Substitutions in a minibinder against single-stranded DNA-binding protein

The target was single-stranded DNA-binding protein, which coats and protects exposed DNA strands. The site lay mostly on its beta strands, where aromatic and aliphatic side chains sat among lysines and arginines.

Target sequence: MNGTTNKVLLIGNLGDDVKLHHFDEQNCIGRFPIATTESYISRTGERITETEWHNIVTRNKLAELCDRYLKKGDKVFVEGRIKTRKWDDNGQTRYTTEIVANSIEFLTPKIDNEQRQAMQNDQNKVQQSQQNTTVVEPPFIDEGEDDLPF

The starting design was a helical minibinder of 94 residues: GLFAAIPKMTDLELKKLLYRSYRTYRDYMSMSNEELMRVNEALGEDSTEDGADWARWFITYLLNVLEDEAEARGIDAEVYGNLTEEEAAELMAQ

All structures and binding effects here came from computation, not experiment. Each mutant was built on the best design so far, the incumbent, and compared with it.

The first mutant was Tyr61Trp/Asn64Asp, in the binder's fourth helix. Tyr61 lay against target Phe23, Ile29 and their neighbours, hydrogen bonding to Asn27 and Asn60, while Asn64 touched target Arg59 and Arg85. Predicted binding was far weaker, and no reliable bound arrangement emerged. Tryptophan may have been too bulky, but either substitution could have been responsible.

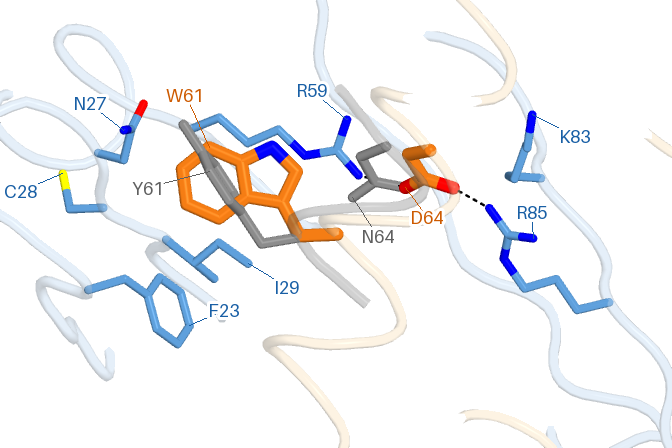
Tyr61Trp/Asn64Asp near target Phe23, Ile29, Arg59 and Arg85, with old side chains gray, new ones orange and target residues blue. Only one of the repeated predictions is pictured each time, with dashes for its possible hydrogen bonds; the discussion ignores those that don't recur across predictions.

Met29Ile/Phe58Lys changed a second-helix methionine touching target Trp87 and Pro149, and a fourth-helix ring resting on target Phe23. This mutant came out far behind in the prediction and could not be placed with confidence. Putting a charge into a nonpolar contact was one plausible cause.

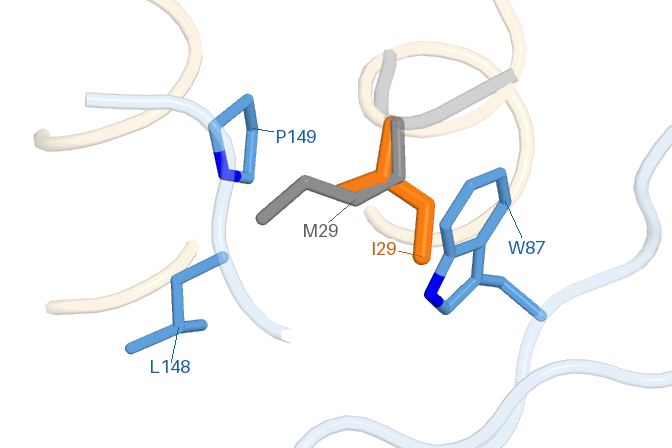
Met29Ile, laid onto the earlier pose, beside target Trp87, Leu148 and Pro149.

In Ser30Phe/Trp57Leu, the original serine touched target Trp87, and the tryptophan covered a patch including target His21, Phe23, Ile29 and Arg31. Predicted binding was about the same, so the starting design stayed. Phe30 additionally reached target Arg94 and Thr96, while Leu57 let go of target Phe23 and Phe150. The effects may have cancelled, or both may have been small.

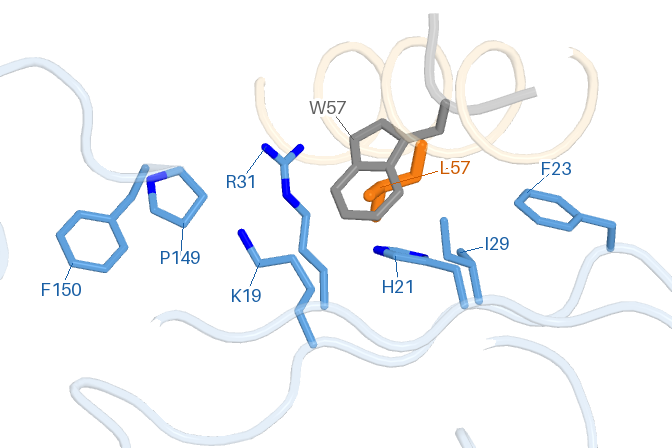
Trp57Leu among target Lys19, His21, Phe23, Ile29 and Arg31.

Glu45Arg/Trp54Arg replaced a loop glutamate with no lasting target contact and a fourth-helix tryptophan lying on target Phe23. The result was a large predicted gain, and this became the incumbent. The binder shifted, with Arg54 retaining target Phe23, reaching His21 and hydrogen bonding to the backbone of His22. Binder Asp53 also paired with target Arg31. Arg45 still had no steady partner, which pointed toward Arg54, although neither substitution was tested alone.

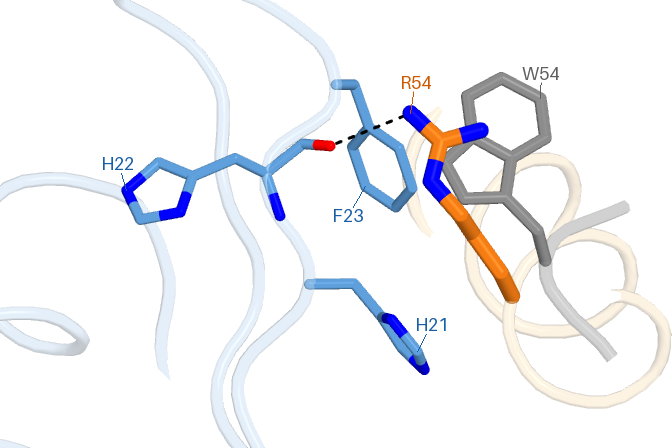
Trp54Arg beside target His21, His22 and Phe23.

Tyr25Asn removed a second-helix ring that leaned on target Arg85 and Trp87. The mutant was predicted to bind worse. Asparagine only grazed target Arg85 and Lys86, and the binder moved, suggesting that the side chain was too short to fill the space.

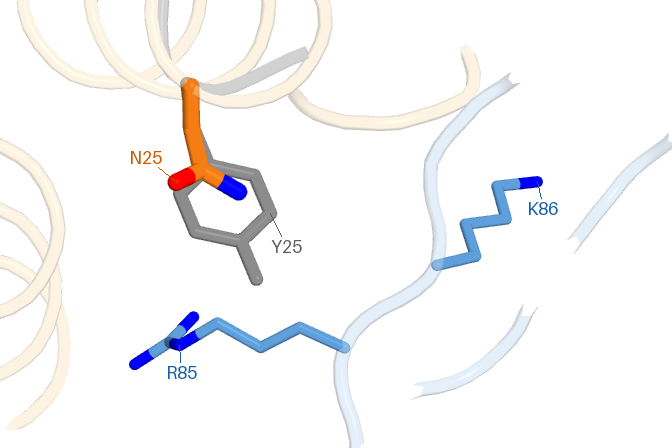
Tyr25Asn near target Arg85 and Lys86, with the old binder laid onto the new pose.

Tyr25Phe took only the hydroxyl from that same tyrosine beside target Arg85 and Trp87. The predicted loss was large. The ring still touched both residues, but the binder shifted and, as with asparagine, lost its salt bridge to target Arg31. The contacts did not explain why phenylalanine fared worse than asparagine.

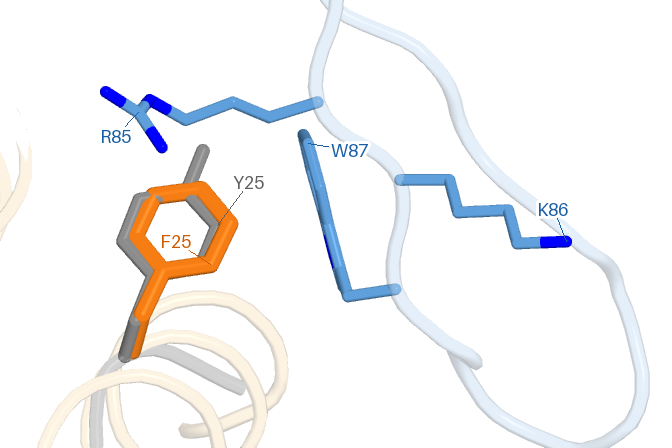
Tyr25Phe near target Arg85, Lys86 and Trp87, overlaid in the new pose.

Tyr61Arg exchanged the tyrosine nestled among target Phe23, Ile29 and Arg59 for a flexible, charged side chain. Predicted binding was much weaker, with no dependable placement of the binder. A positive charge probably suited neither the nonpolar surface nor the target arginine beside it.

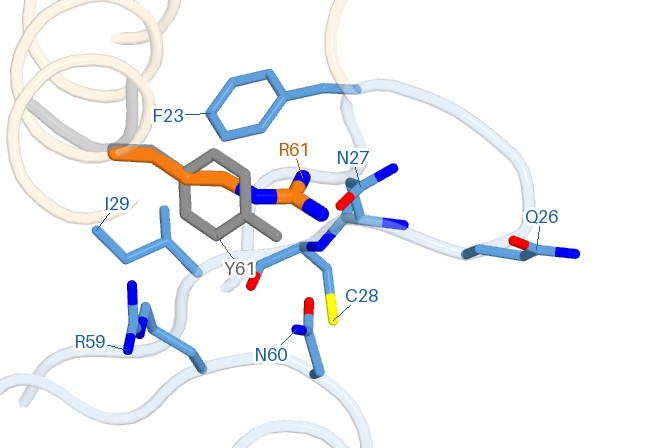
Tyr61Arg, laid onto the earlier pose, among target Phe23, Asn27, Ile29 and Arg59.

Asn64Leu replaced an amide that touched target Arg59 and hydrogen bonded to target Arg85. It came out ahead in the prediction and was carried forward. Leucine kept the Arg59 contact without the hydrogen bond, perhaps because it suited the hydrocarbon stem of that arginine. The binder shifted and Asp53 parted from target Arg31, so that salt bridge appeared dispensable.

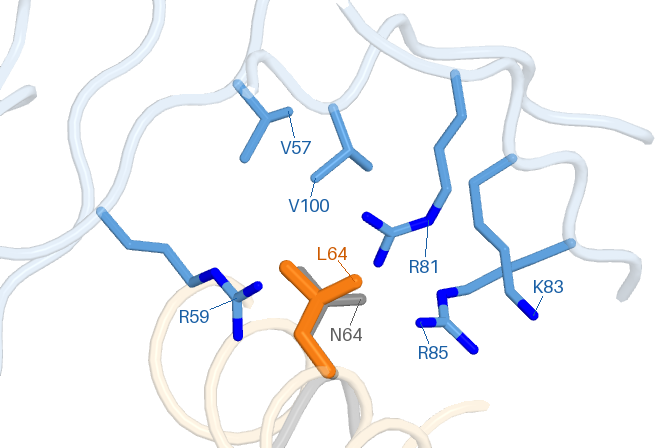
Asn64Leu near target Val57, Arg59, Arg85 and Val100.

Tyr61Leu removed the ring beside target Phe23, along with the hydroxyl, from a residue hydrogen bonded to target Asn27 and Asn60. The prediction was essentially level, and the incumbent stayed. Leucine lost both bonds but preserved most of the packing, which suggested that nonpolar fit mattered most here.

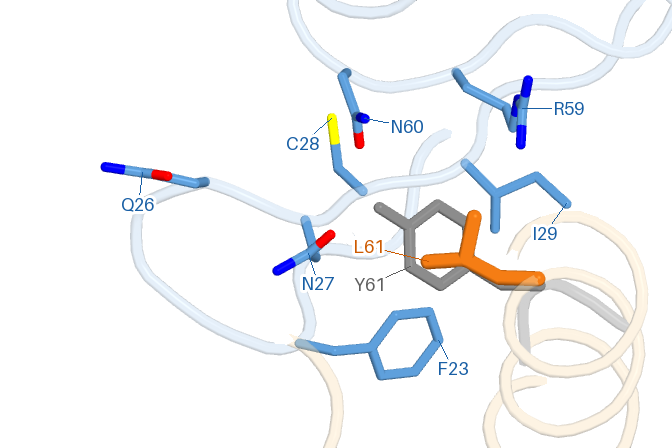
Tyr61Leu among target Phe23, Asn27, Ile29 and Asn60.

Tyr25Gln/Asp68Gln altered the tyrosine resting on target Arg85 and an aspartate that formed salt bridges with target Arg59 and Arg81. Predicted binding was weaker. Gln25 still touched Arg85, but Gln68 offered only a hydrogen bond to Arg59. Lost charge pairing was a likely contributor, though replacing Tyr25 had already been costly by itself.

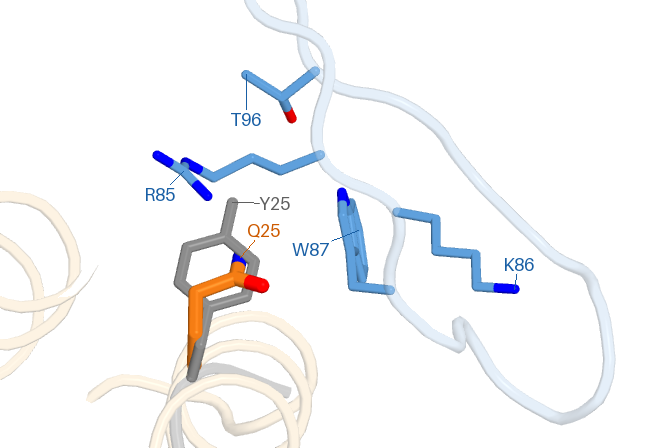
Tyr25Gln beside target Arg85, Lys86, Trp87 and Thr96.

Ser30Phe, now alone, enlarged a serine that only brushed target Trp87, Asp88 and Asp89. It fell behind in the prediction. The ring settled against Trp87 and Asp89, but the binder moved and its Arg54 lost target His21. Added bulk in one place may have disturbed the fit elsewhere.

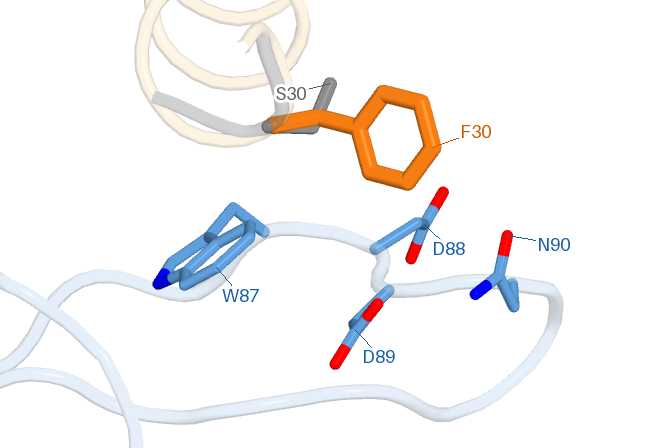
Ser30Phe near target Trp87, Asp88 and Asp89, overlaid in the new pose.

Phe3Ser/Met29Ile changed a first-helix ring touching target Asn27 and the methionine on target Trp87. The pair was predicted to bind far worse. Ser3 made no lasting contact, Ile29 kept Trp87, and the binder shifted. Both mutants containing Ile29 did badly, perhaps because beta-branched residues suit helices poorly, but that substitution was never isolated.

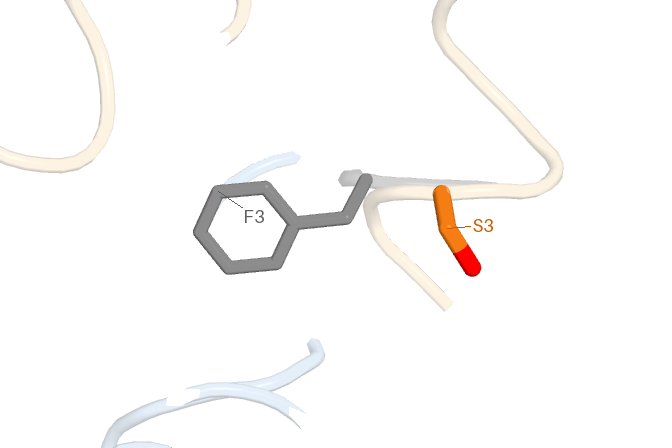
Phe3Ser, overlaid in the new pose, with no target residue near enough to draw.

Tyr61Thr put a small side chain where tyrosine spanned the target surface from Phe23 to Asn60. This brought a predicted loss. Threonine reached only Phe23, and the contrast with leucine implied that the position needed enough nonpolar bulk to cover the patch.

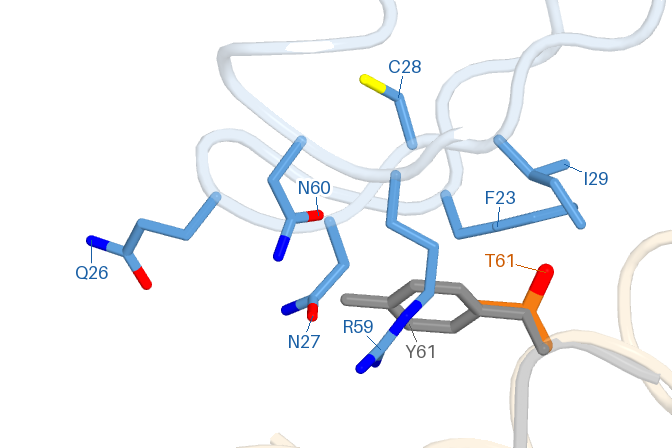
Tyr61Thr among target Phe23, Asn27, Ile29 and Arg59.

Asp53Ser removed a carboxylate that by then paired with target Lys19 and hydrogen bonded to target His21. Predicted binding hardly changed, and the aspartate was retained. Serine merely skimmed His21, so those polar contacts seemed to add little, as often happens when water competes for them.

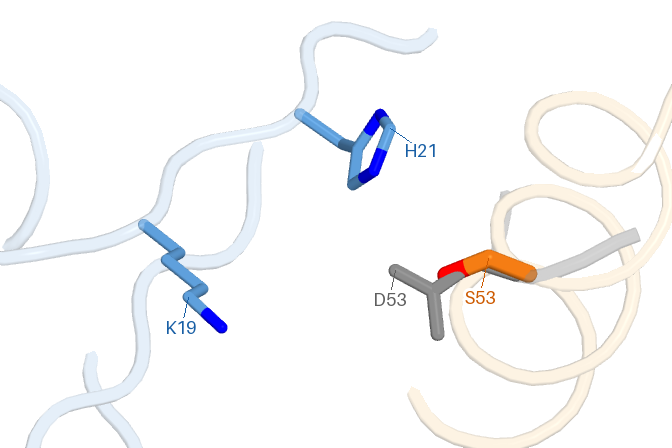
Asp53Ser beside target Lys19 and His21.

Met29Glu introduced a charge where methionine lay against target Trp87. It came out about even in the prediction and was not adopted. Glutamate still leaned on the tryptophan, possibly because its unbranched stem could stand in for that of methionine.

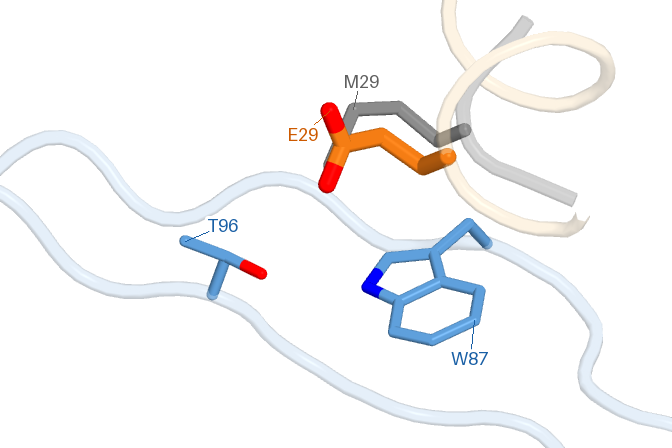
Met29Glu beside target Trp87 and Thr96.

Trp57Asp placed a small acid where a broad ring covered target Lys19, His21, Ile29, Gly30 and Arg31. Predicted binding was stronger, making this the incumbent. Asp57 stayed against Ile29, hydrogen bonded to His21 and formed a salt bridge with Arg31, while binder Asp50 also bonded to target His21. This basic patch apparently favored a complementary charge over broad coverage.

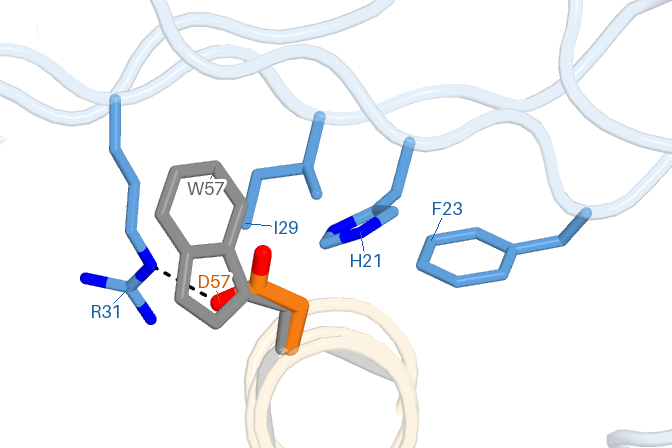
Trp57Asp near target His21, Phe23, Ile29 and Arg31, overlaid in the new pose.

Leu63Phe enlarged a fourth-helix leucine that rested on target Arg85. The mutant was predicted to bind worse. Phenylalanine kept that contact, but binder Arg26 lost its hydrogen bond to the backbone of target Lys86, perhaps because the ring crowded the adjoining strand.

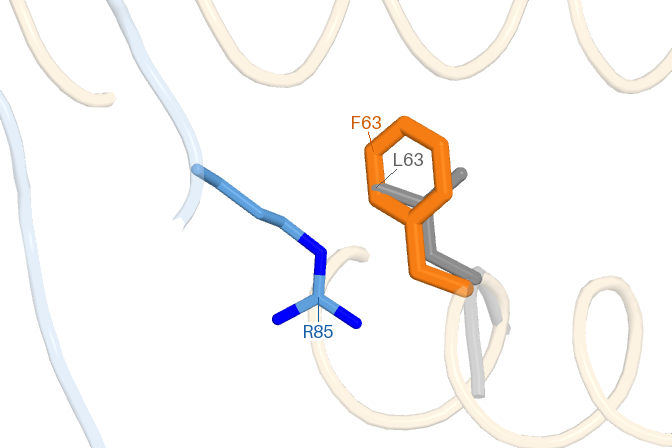
Leu63Phe beside target Arg85.

Leu63Ala/Asp68Ser trimmed both the leucine on target Arg85 and the aspartate bridging target Arg59 and Arg81. It came out behind in the prediction. The new side chains scarcely reached the target, the binder shifted, and its Arg26 again lost the backbone bond. Reduced packing and lost charge pairing could each have contributed.

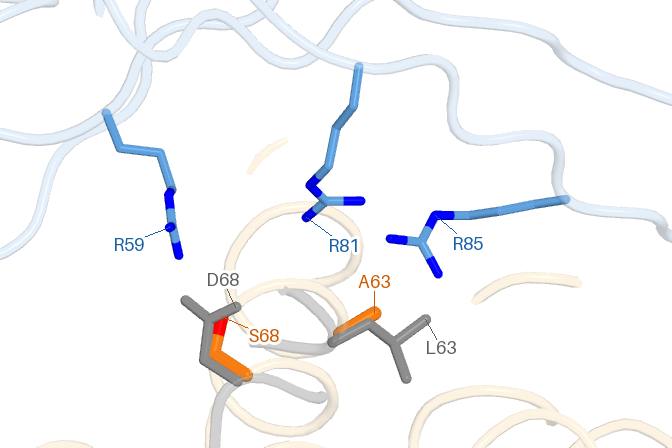
Leu63Ala/Asp68Ser near target Arg59, Arg81 and Arg85.

The best design overall carried Glu45Arg/Trp54Arg/Trp57Asp/Asn64Leu. It had a confidently modelled interface and was predicted to bind far better than the start.

Final sequence: GLFAAIPKMTDLELKKLLYRSYRTYRDYMSMSNEELMRVNEALGRDSTEDGADRARDFITYLLLVLEDEAEARGIDAEVYGNLTEEEAAELMAQ

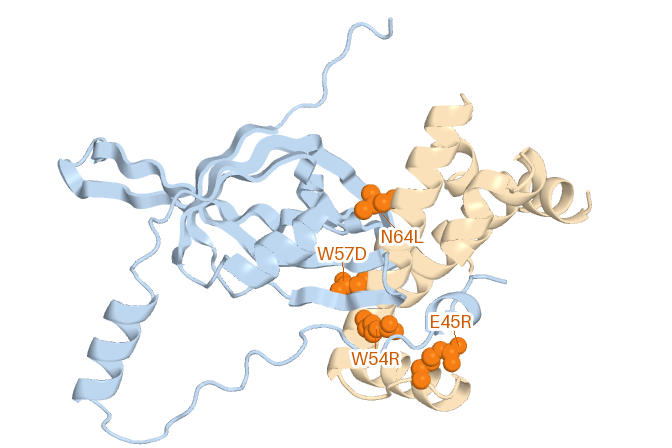
The whole final complex, with the target pale blue, the binder pale orange and side chains that differ from the start as orange spheres.

Taken together, the predictions favored a fourth helix that combined nonpolar packing with well-placed charges. Position 61 needed tyrosine or leucine against target Phe23 and Ile29, and leucines at 63 and 64 suited target Arg85 and Arg59. Aspartate was favored at 57, facing target Arg31 and His21, and probably at 68, facing target Arg59 and Arg81. Arginines at 45 and 54 were favored as a pair, and in the final model they formed salt bridges with target Asp147 and Glu143, respectively. On the second helix, Tyr25 was best left against target Arg85 and Trp87, while position 29 tolerated glutamate.

The predictions disfavored arginine or threonine at binder position 61, asparagine or phenylalanine at 25, and phenylalanine introduced alone at 30 or 63. They also argued for keeping binder Phe3 and Phe58 and avoiding isoleucine at 29, though that evidence came only from paired substitutions.